A tryptophan near the C-terminus of the target, a helix-turn-helix domain-containing protein from Actinomycetes, offers a broad aromatic face to a binder. The rest of the site mixes nonpolar side chains, several of them prolines, with charged arginines and a glutamate. All structures here are modeled, and the effects on binding are computed estimates that no experiment has tested.

Target sequence: MYHSAIKNLMPDARRQLASRLRAMRLARFLTQHDLSERSGLGRATIARIEAGVTAPRMRTVRALAQALDVAPGELVPDPESLWREGL

Starting 83-residue minibinder: MNVETMNVRELRRLLRRLRREVRRAARERAGDPGSVAMAEYLLGLIDVLERALRASPSPEASPHMKAFAQYIVDVYRDWMADA

This is the structural model for those sequences.
Amino acid sequence: MYHSAIKNLMPDARRQLASRLRAMRLARFLTQHDLSERSGLGRATIARIEAGVTAPRMRTVRALAQALDVAPGELVPDPESLWREGL
Amino acid sequence: MNVETMNVRELRRLLRRLRREVRRAARERAGDPGSVAMAEYLLGLIDVLERALRASPSPEASPHMKAFAQYIVDVYRDWMADA
Repeated sequence: MYHSAIKNLMPDARRQLASRLRAMRLARFLTQHDLSERSGLGRATIARIEAGVTAPRMRTVRALAQALDVAPGELVPDPESLWREGL
Repeated sequence: MNVETMNVRELRRLLRRLRREVRRAARERAGDPGSVAMAEYLLGLIDVLERALRASPSPEASPHMKAFAQYIVDVYRDWMADA
């Protein structure tokens, strides 16, 4: 069976980003609709990212960070943590 | 670019090329703080993997190394497409 071992690492990285996004949104008392309005992103896009289904593009990370008033680096796991904990 | 077939030496060569390209593109985009911040993130990712590759006792790259390299490539491609 030649399935990529990468699948397990990639879902973990997506879960970390999803968890951070959700936590920051909720801490600011925003619904996914509110974040959609502030970021200019589709609500479905936000929902997929928070569900860990898709990794956001750089443009998307920047829009979310701006809407949440945080640096883009706060949404993405820092490189050392990402390596240590697995992707 | 096919990261899945690369050994440690090939991945290190890829990272050297990516680092040069990211630095050059960051200078071209210096007027956009958001783009510069992503370049710094990319360089951080490259640094972490390079350290692991230097410490590798095997000429073959582990699945973990390849997964991390693929993530770097994906982030880089996404960043370049936003130009």

The binder meets the target mainly through helices 2 and 3, with its V48, L49, A52, H64 and F68 gathered around target W83. Each variant is built on the best design so far, called the template.

With D82E in binder helix 3, the variant is predicted to match the template. The aspartate touches target M58 and R59 and hydrogen-bonds to the R59 backbone. The longer glutamate gives up M58 and that bond but forms a salt bridge with target R62, apparently an even trade. D82 stays.

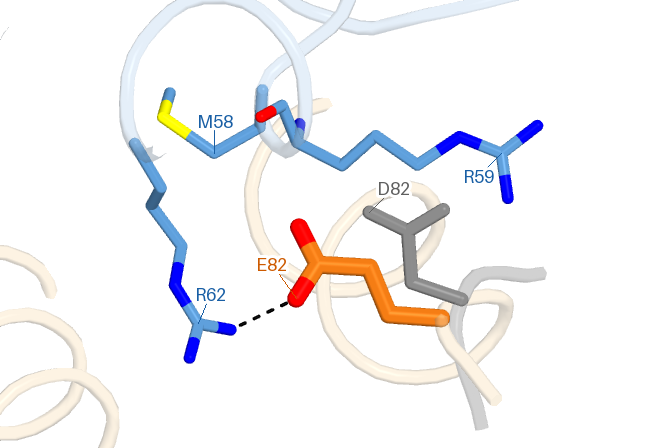
D82E beside target M58, R59 and R62, with the old side chain in gray, the new one in orange and target residues in blue. In every panel, a dashed line is a polar contact in that particular model; some don't hold up in repeat predictions, and the text doesn't count them.

A67L, also in helix 3, leaves the binder sticking about as tightly as before in the prediction. Alanine only grazes target L9 and L87, and leucine only grazes L87. The added bulk seems to find little to pack against, and A67 remains.

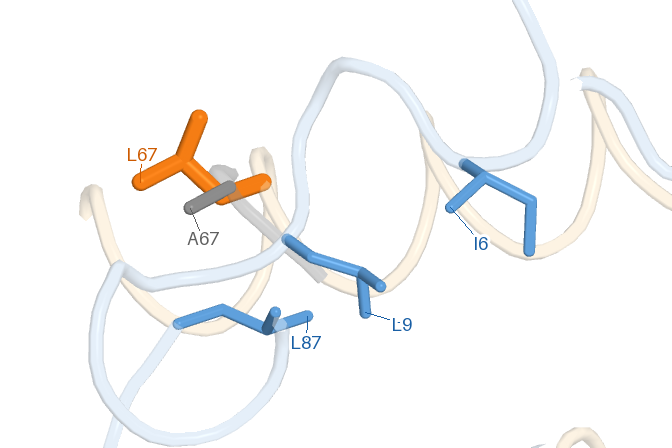
A67L with target I6, L9 and L87.

Once G44Y and R51K are made in helix 2, the binder is expected to grip far more loosely. In the template, G44 lightly brushes target P79 and R51 forms a salt bridge with target E80. The variant has no reliable bound arrangement. Tyrosine may crowd the proline, or lysine may pair less well with E80, but the effects cannot be separated. Neither is kept.

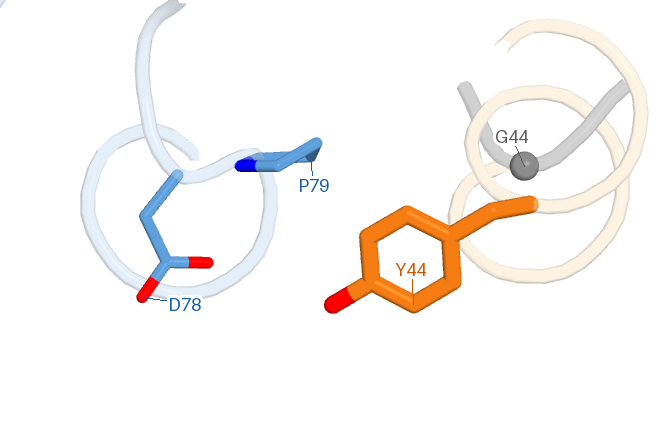
G44Y with target D78 and P79.

With Y41R in helix 2 and F68W in helix 3, predicted binding is severely compromised. Y41 lies against target V76 and P79 and hydrogen-bonds to the P77 backbone, while F68 contacts target L82, W83 and L87. The variant cannot be placed on the target with confidence. Either a charge or a larger ring could disrupt these nonpolar contacts, and both replacements are dropped.

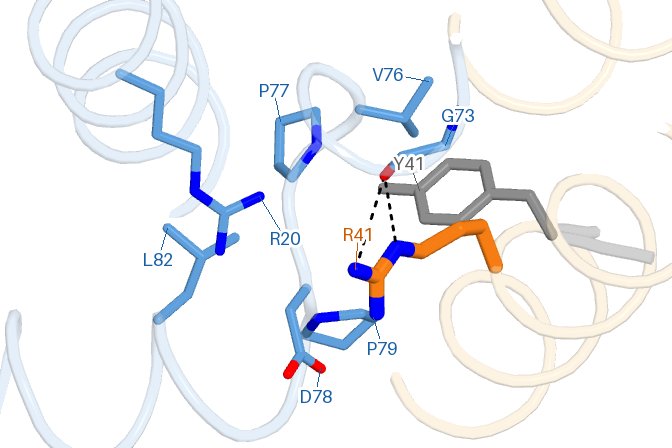
Y41R among target R20, G73, V76, P77, D78, P79 and L82.

For Y41F, the computed verdict is essentially no change. Removing the hydroxyl costs the bond to the target P77 backbone, but the ring stays on V76 and P79 and also reaches target L82. Ring packing seems to matter more than the hydroxyl. The template keeps Y41.

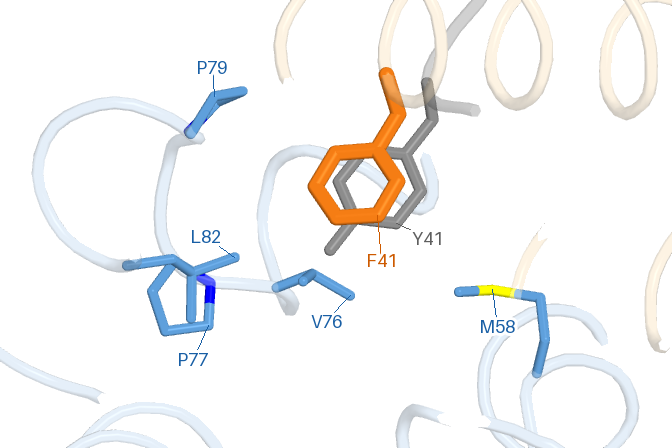
Y41F with target M58, V76, P77, P79 and L82.

Consider G44S in helix 2 with H64Q in helix 3: predicted affinity is raised. Serine, like glycine, only skims target P79. Glutamine preserves the histidine's packing on target W83 and its hydrogen bond to that backbone, while trading contact with target G86 for L87. Binder Y71 shifts from L87 to target L9. These modest changes do not clearly explain the gain, and neither replacement can be credited alone. The pair enters the template.

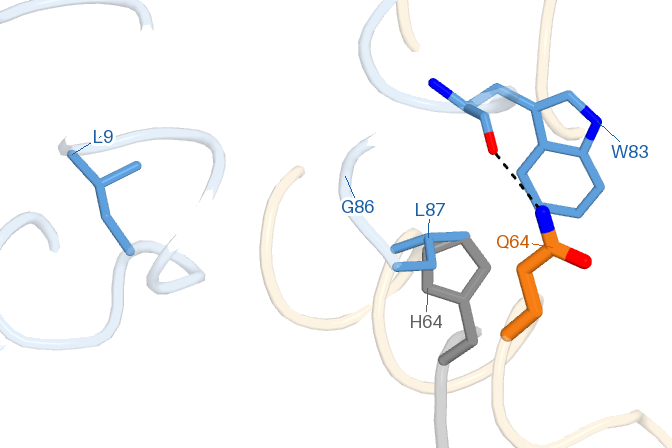
H64Q with target L9, W83, G86 and L87.

With Y41V, the template is predicted to remain the better binder. Tyrosine now spans target V76, P77 and P79 and bonds to the P77 backbone, whereas valine reaches only V76. Since phenylalanine is tolerated without that bond, the lost ring surface is the likelier cause. New contacts elsewhere, such as binder A37 on target P72, do not compensate, and Y41 stays.

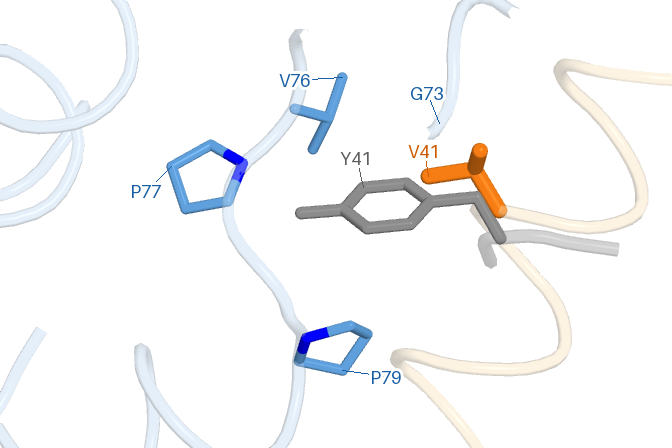
Y41V with target G73, V76, P77 and P79.

V48P and R51E together make the modeled binder stick far less tightly. In helix 2 of the template, V48 nestles among target P79, E80 and W83, and R51 pairs with E80. No dependable complex emerges for the variant. Proline can distort a helix, and glutamate would set like charges face to face, so either could be responsible. Both are discarded.

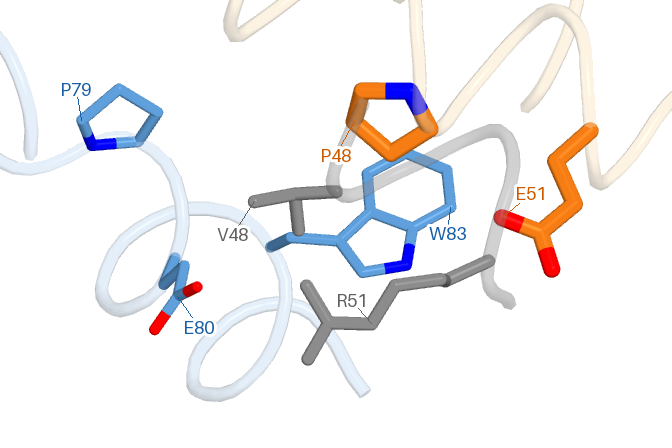
V48P and R51E with target P79, E80 and W83.

Once M38F and Y41R are made in helix 2, the predicted grip is far looser. M38 rests on target M58, and Y41 covers target V76, P77 and P79, but the variant's position on the target is too uncertain to describe. Arginine at 41 is common to this and an earlier poor pair, which makes it suspect without clearing phenylalanine at 38. The template is unchanged.

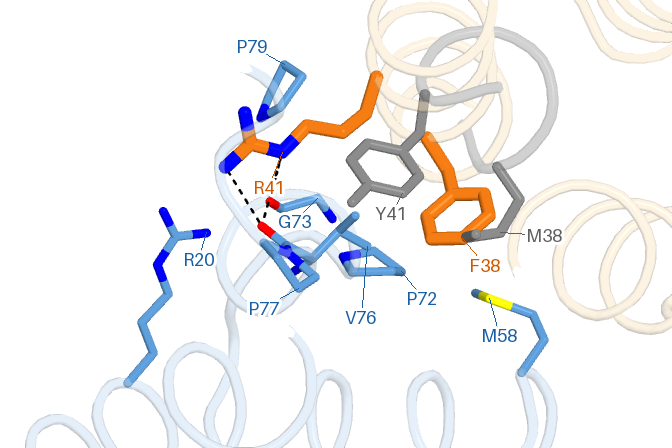
Y41R and M38F with target R20, M58, P72, G73, V76, P77 and P79.

With M38L alone, predicted binding is greatly improved. Where methionine touches only target M58, leucine also packs against target R62 and P72. Its compact, branched side chain probably fills this space more snugly. Binder S44 settles onto target P79 and binder F68 reaches target M10, although Y41 loses its bond to the target P77 backbone. L38 joins the template.

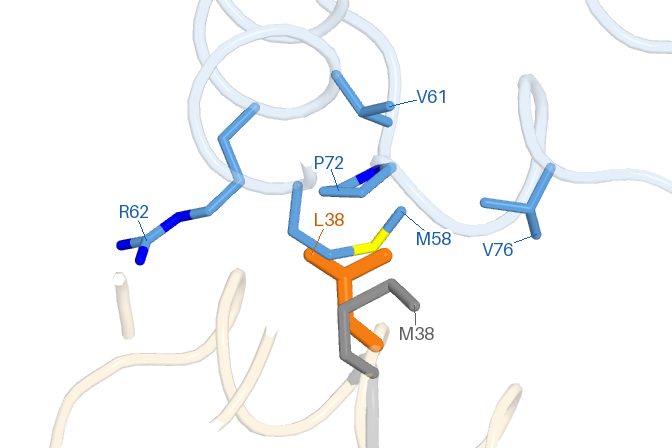
M38L among target M58, V61, R62, P72 and V76.

For Y41W, the computed verdict is improvement. Tryptophan retains the contacts with target V76, P77 and P79, extends to target M58 and restores a hydrogen bond to the P77 backbone. The larger ring, with its NH donor, plausibly suits a broad patch that valine cannot cover. Elsewhere, the backbone of binder D82 gains a bond to target R62, and F68 leaves target M10. W41 is carried forward.

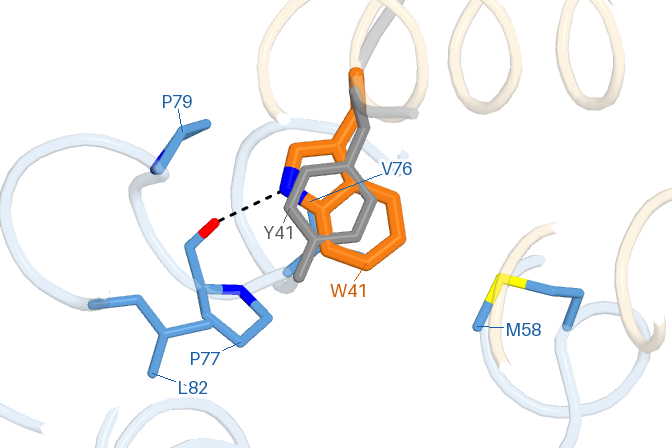
Y41W with target M58, V76, P77, P79 and L82.

Consider G34D in helix 2: predicted affinity is neither appreciably raised nor lowered. Glycine sits at the fringe of target R62 and P72. Aspartate packs against P72 but makes no salt bridge with the arginine, and the backbone bond from binder D82 to R62 disappears. The template retains G34.

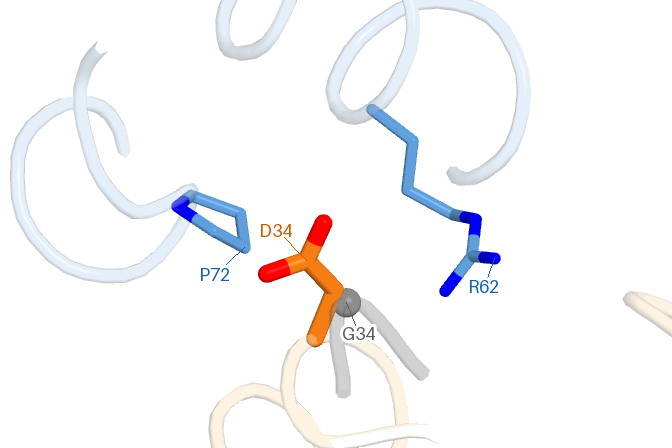
G34D with target R62 and P72.

With S44A in helix 2 and D78E in helix 3, the template is predicted to be by far the better binder. Alanine packs on target P79 as serine does. Glutamate keeps the aspartate's packing and hydrogen bond at target M58, but touches target H3 in place of R57, losing that salt bridge. The D82 backbone bond to target R62 also goes. The missing salt bridge is a plausible cause, though S44A may contribute. Neither is adopted.

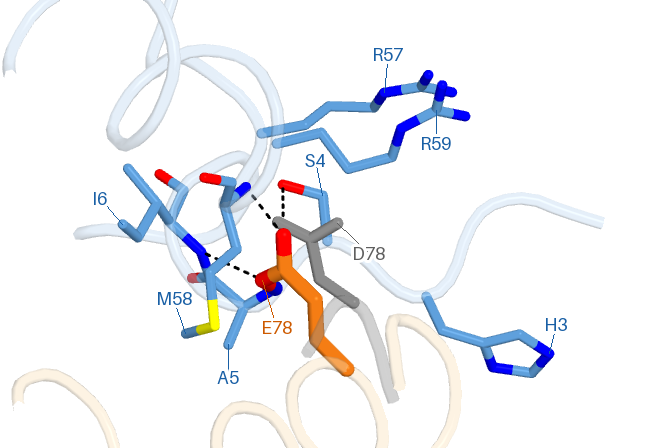
D78E with target H3, S4, A5, I6, R57, M58 and R59.

L18F with G34D leaves the binder sticking about as before in the prediction. Position 18, in helix 1, has no lasting contact with the target as leucine or phenylalanine, and D34 again rests on target P72. The result resembles G34D alone, suggesting that L18F adds little. Both are set aside.

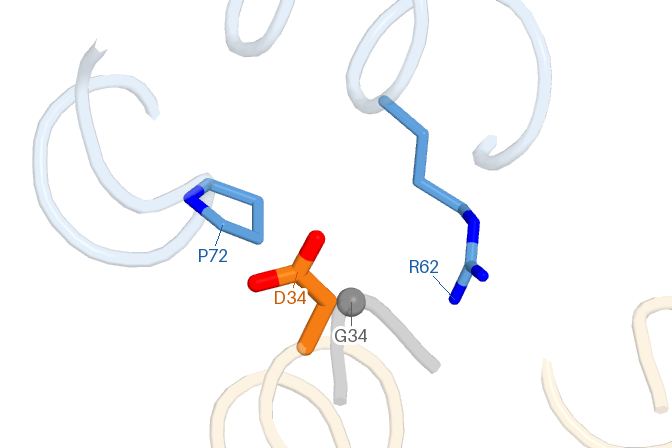
G34D, from the variant also carrying L18F, with target R62 and P72.

Once D82E is made on the current template, the binder is expected to grip about as tightly. Here aspartate already forms a salt bridge with target R62. Glutamate keeps it while losing the backbone bond to R62 and the contacts with target M58 and R59. Either acid appears adequate, and D82 remains.

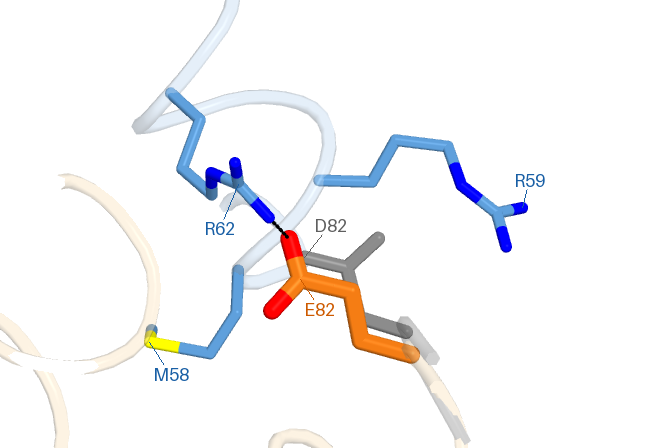
D82E on the current template, with target M58, R59 and R62.

With F68I in helix 3, predicted binding is badly compromised. Phenylalanine bridges target L9, L82 and W83, but isoleucine reaches only W83. Binder W41 and L45 pick up L82, while binder D32 loses its salt bridge with target R62 and L38 leaves target P72. These distant changes suggest that the ring helps seat the whole binder. F68 stays.

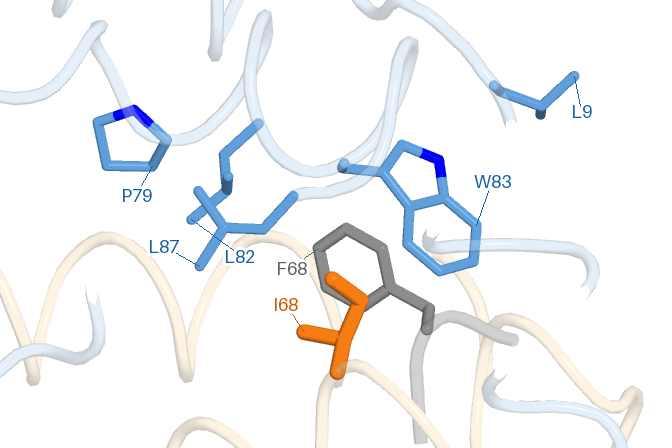
F68I with target L9, P79, L82, W83 and L87.

For D78I in helix 3, the computed verdict is a large impairment. Isoleucine touches target S4 and M58 but can form neither the salt bridge with target R57 nor the side-chain hydrogen bond to the M58 backbone. The bridge from binder D32 to target R62 is lost too. Both variants at position 78 lose R57, which suggests a need for aspartate's short reach as well as its charge. D78 is retained.

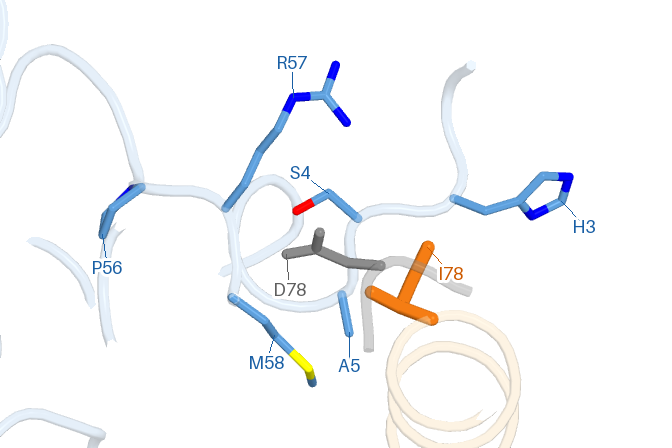
D78I with target H3, S4, A5, P56, R57 and M58.

The best design overall carries M38L, Y41W, G44S and H64Q. It has a confidently modeled interface and is predicted to bind far better than the starting design.

Final sequence: MNVETMNVRELRRLLRRLRREVRRAARERAGDPGSVALAEWLLSLIDVLERALRASPSPEASPQMKAFAQYIVDVYRDWMADA

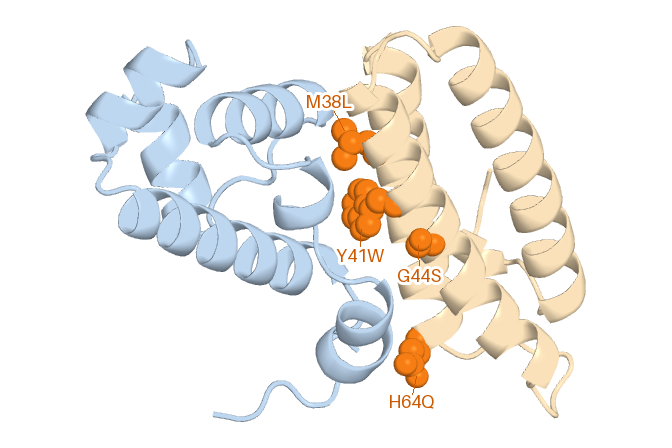
The final complex, with the target in pale blue, the binder in pale orange and side chains that differ from the start as orange spheres.

Against this target, the predictions favor a well-filled nonpolar interface flanked by charge pairs. The binder does best with leucine at 38 against target M58, R62 and P72, a large aromatic at 41 across target V76, P77 and P79, and phenylalanine at 68 against target L9, L82 and W83. Binder V48, L49 and A52 complete the packing on W83, while serine at 44 and glutamine at 64 are favored as a pair. Aspartate at 78 serves target R57 and the M58 backbone. Binder D32 and either acid at 82 pair with target R62, and binder R51 pairs with target E80.

The predictions argue against smaller aliphatic side chains at 41 or 68 and against giving up aspartate at 78. Arginine at 41, tyrosine at 44, proline at 48 and glutamate at 51 also look risky, though each appears only alongside another replacement. The replacements tried at 18, 34 and 67 offer no clear predicted gain.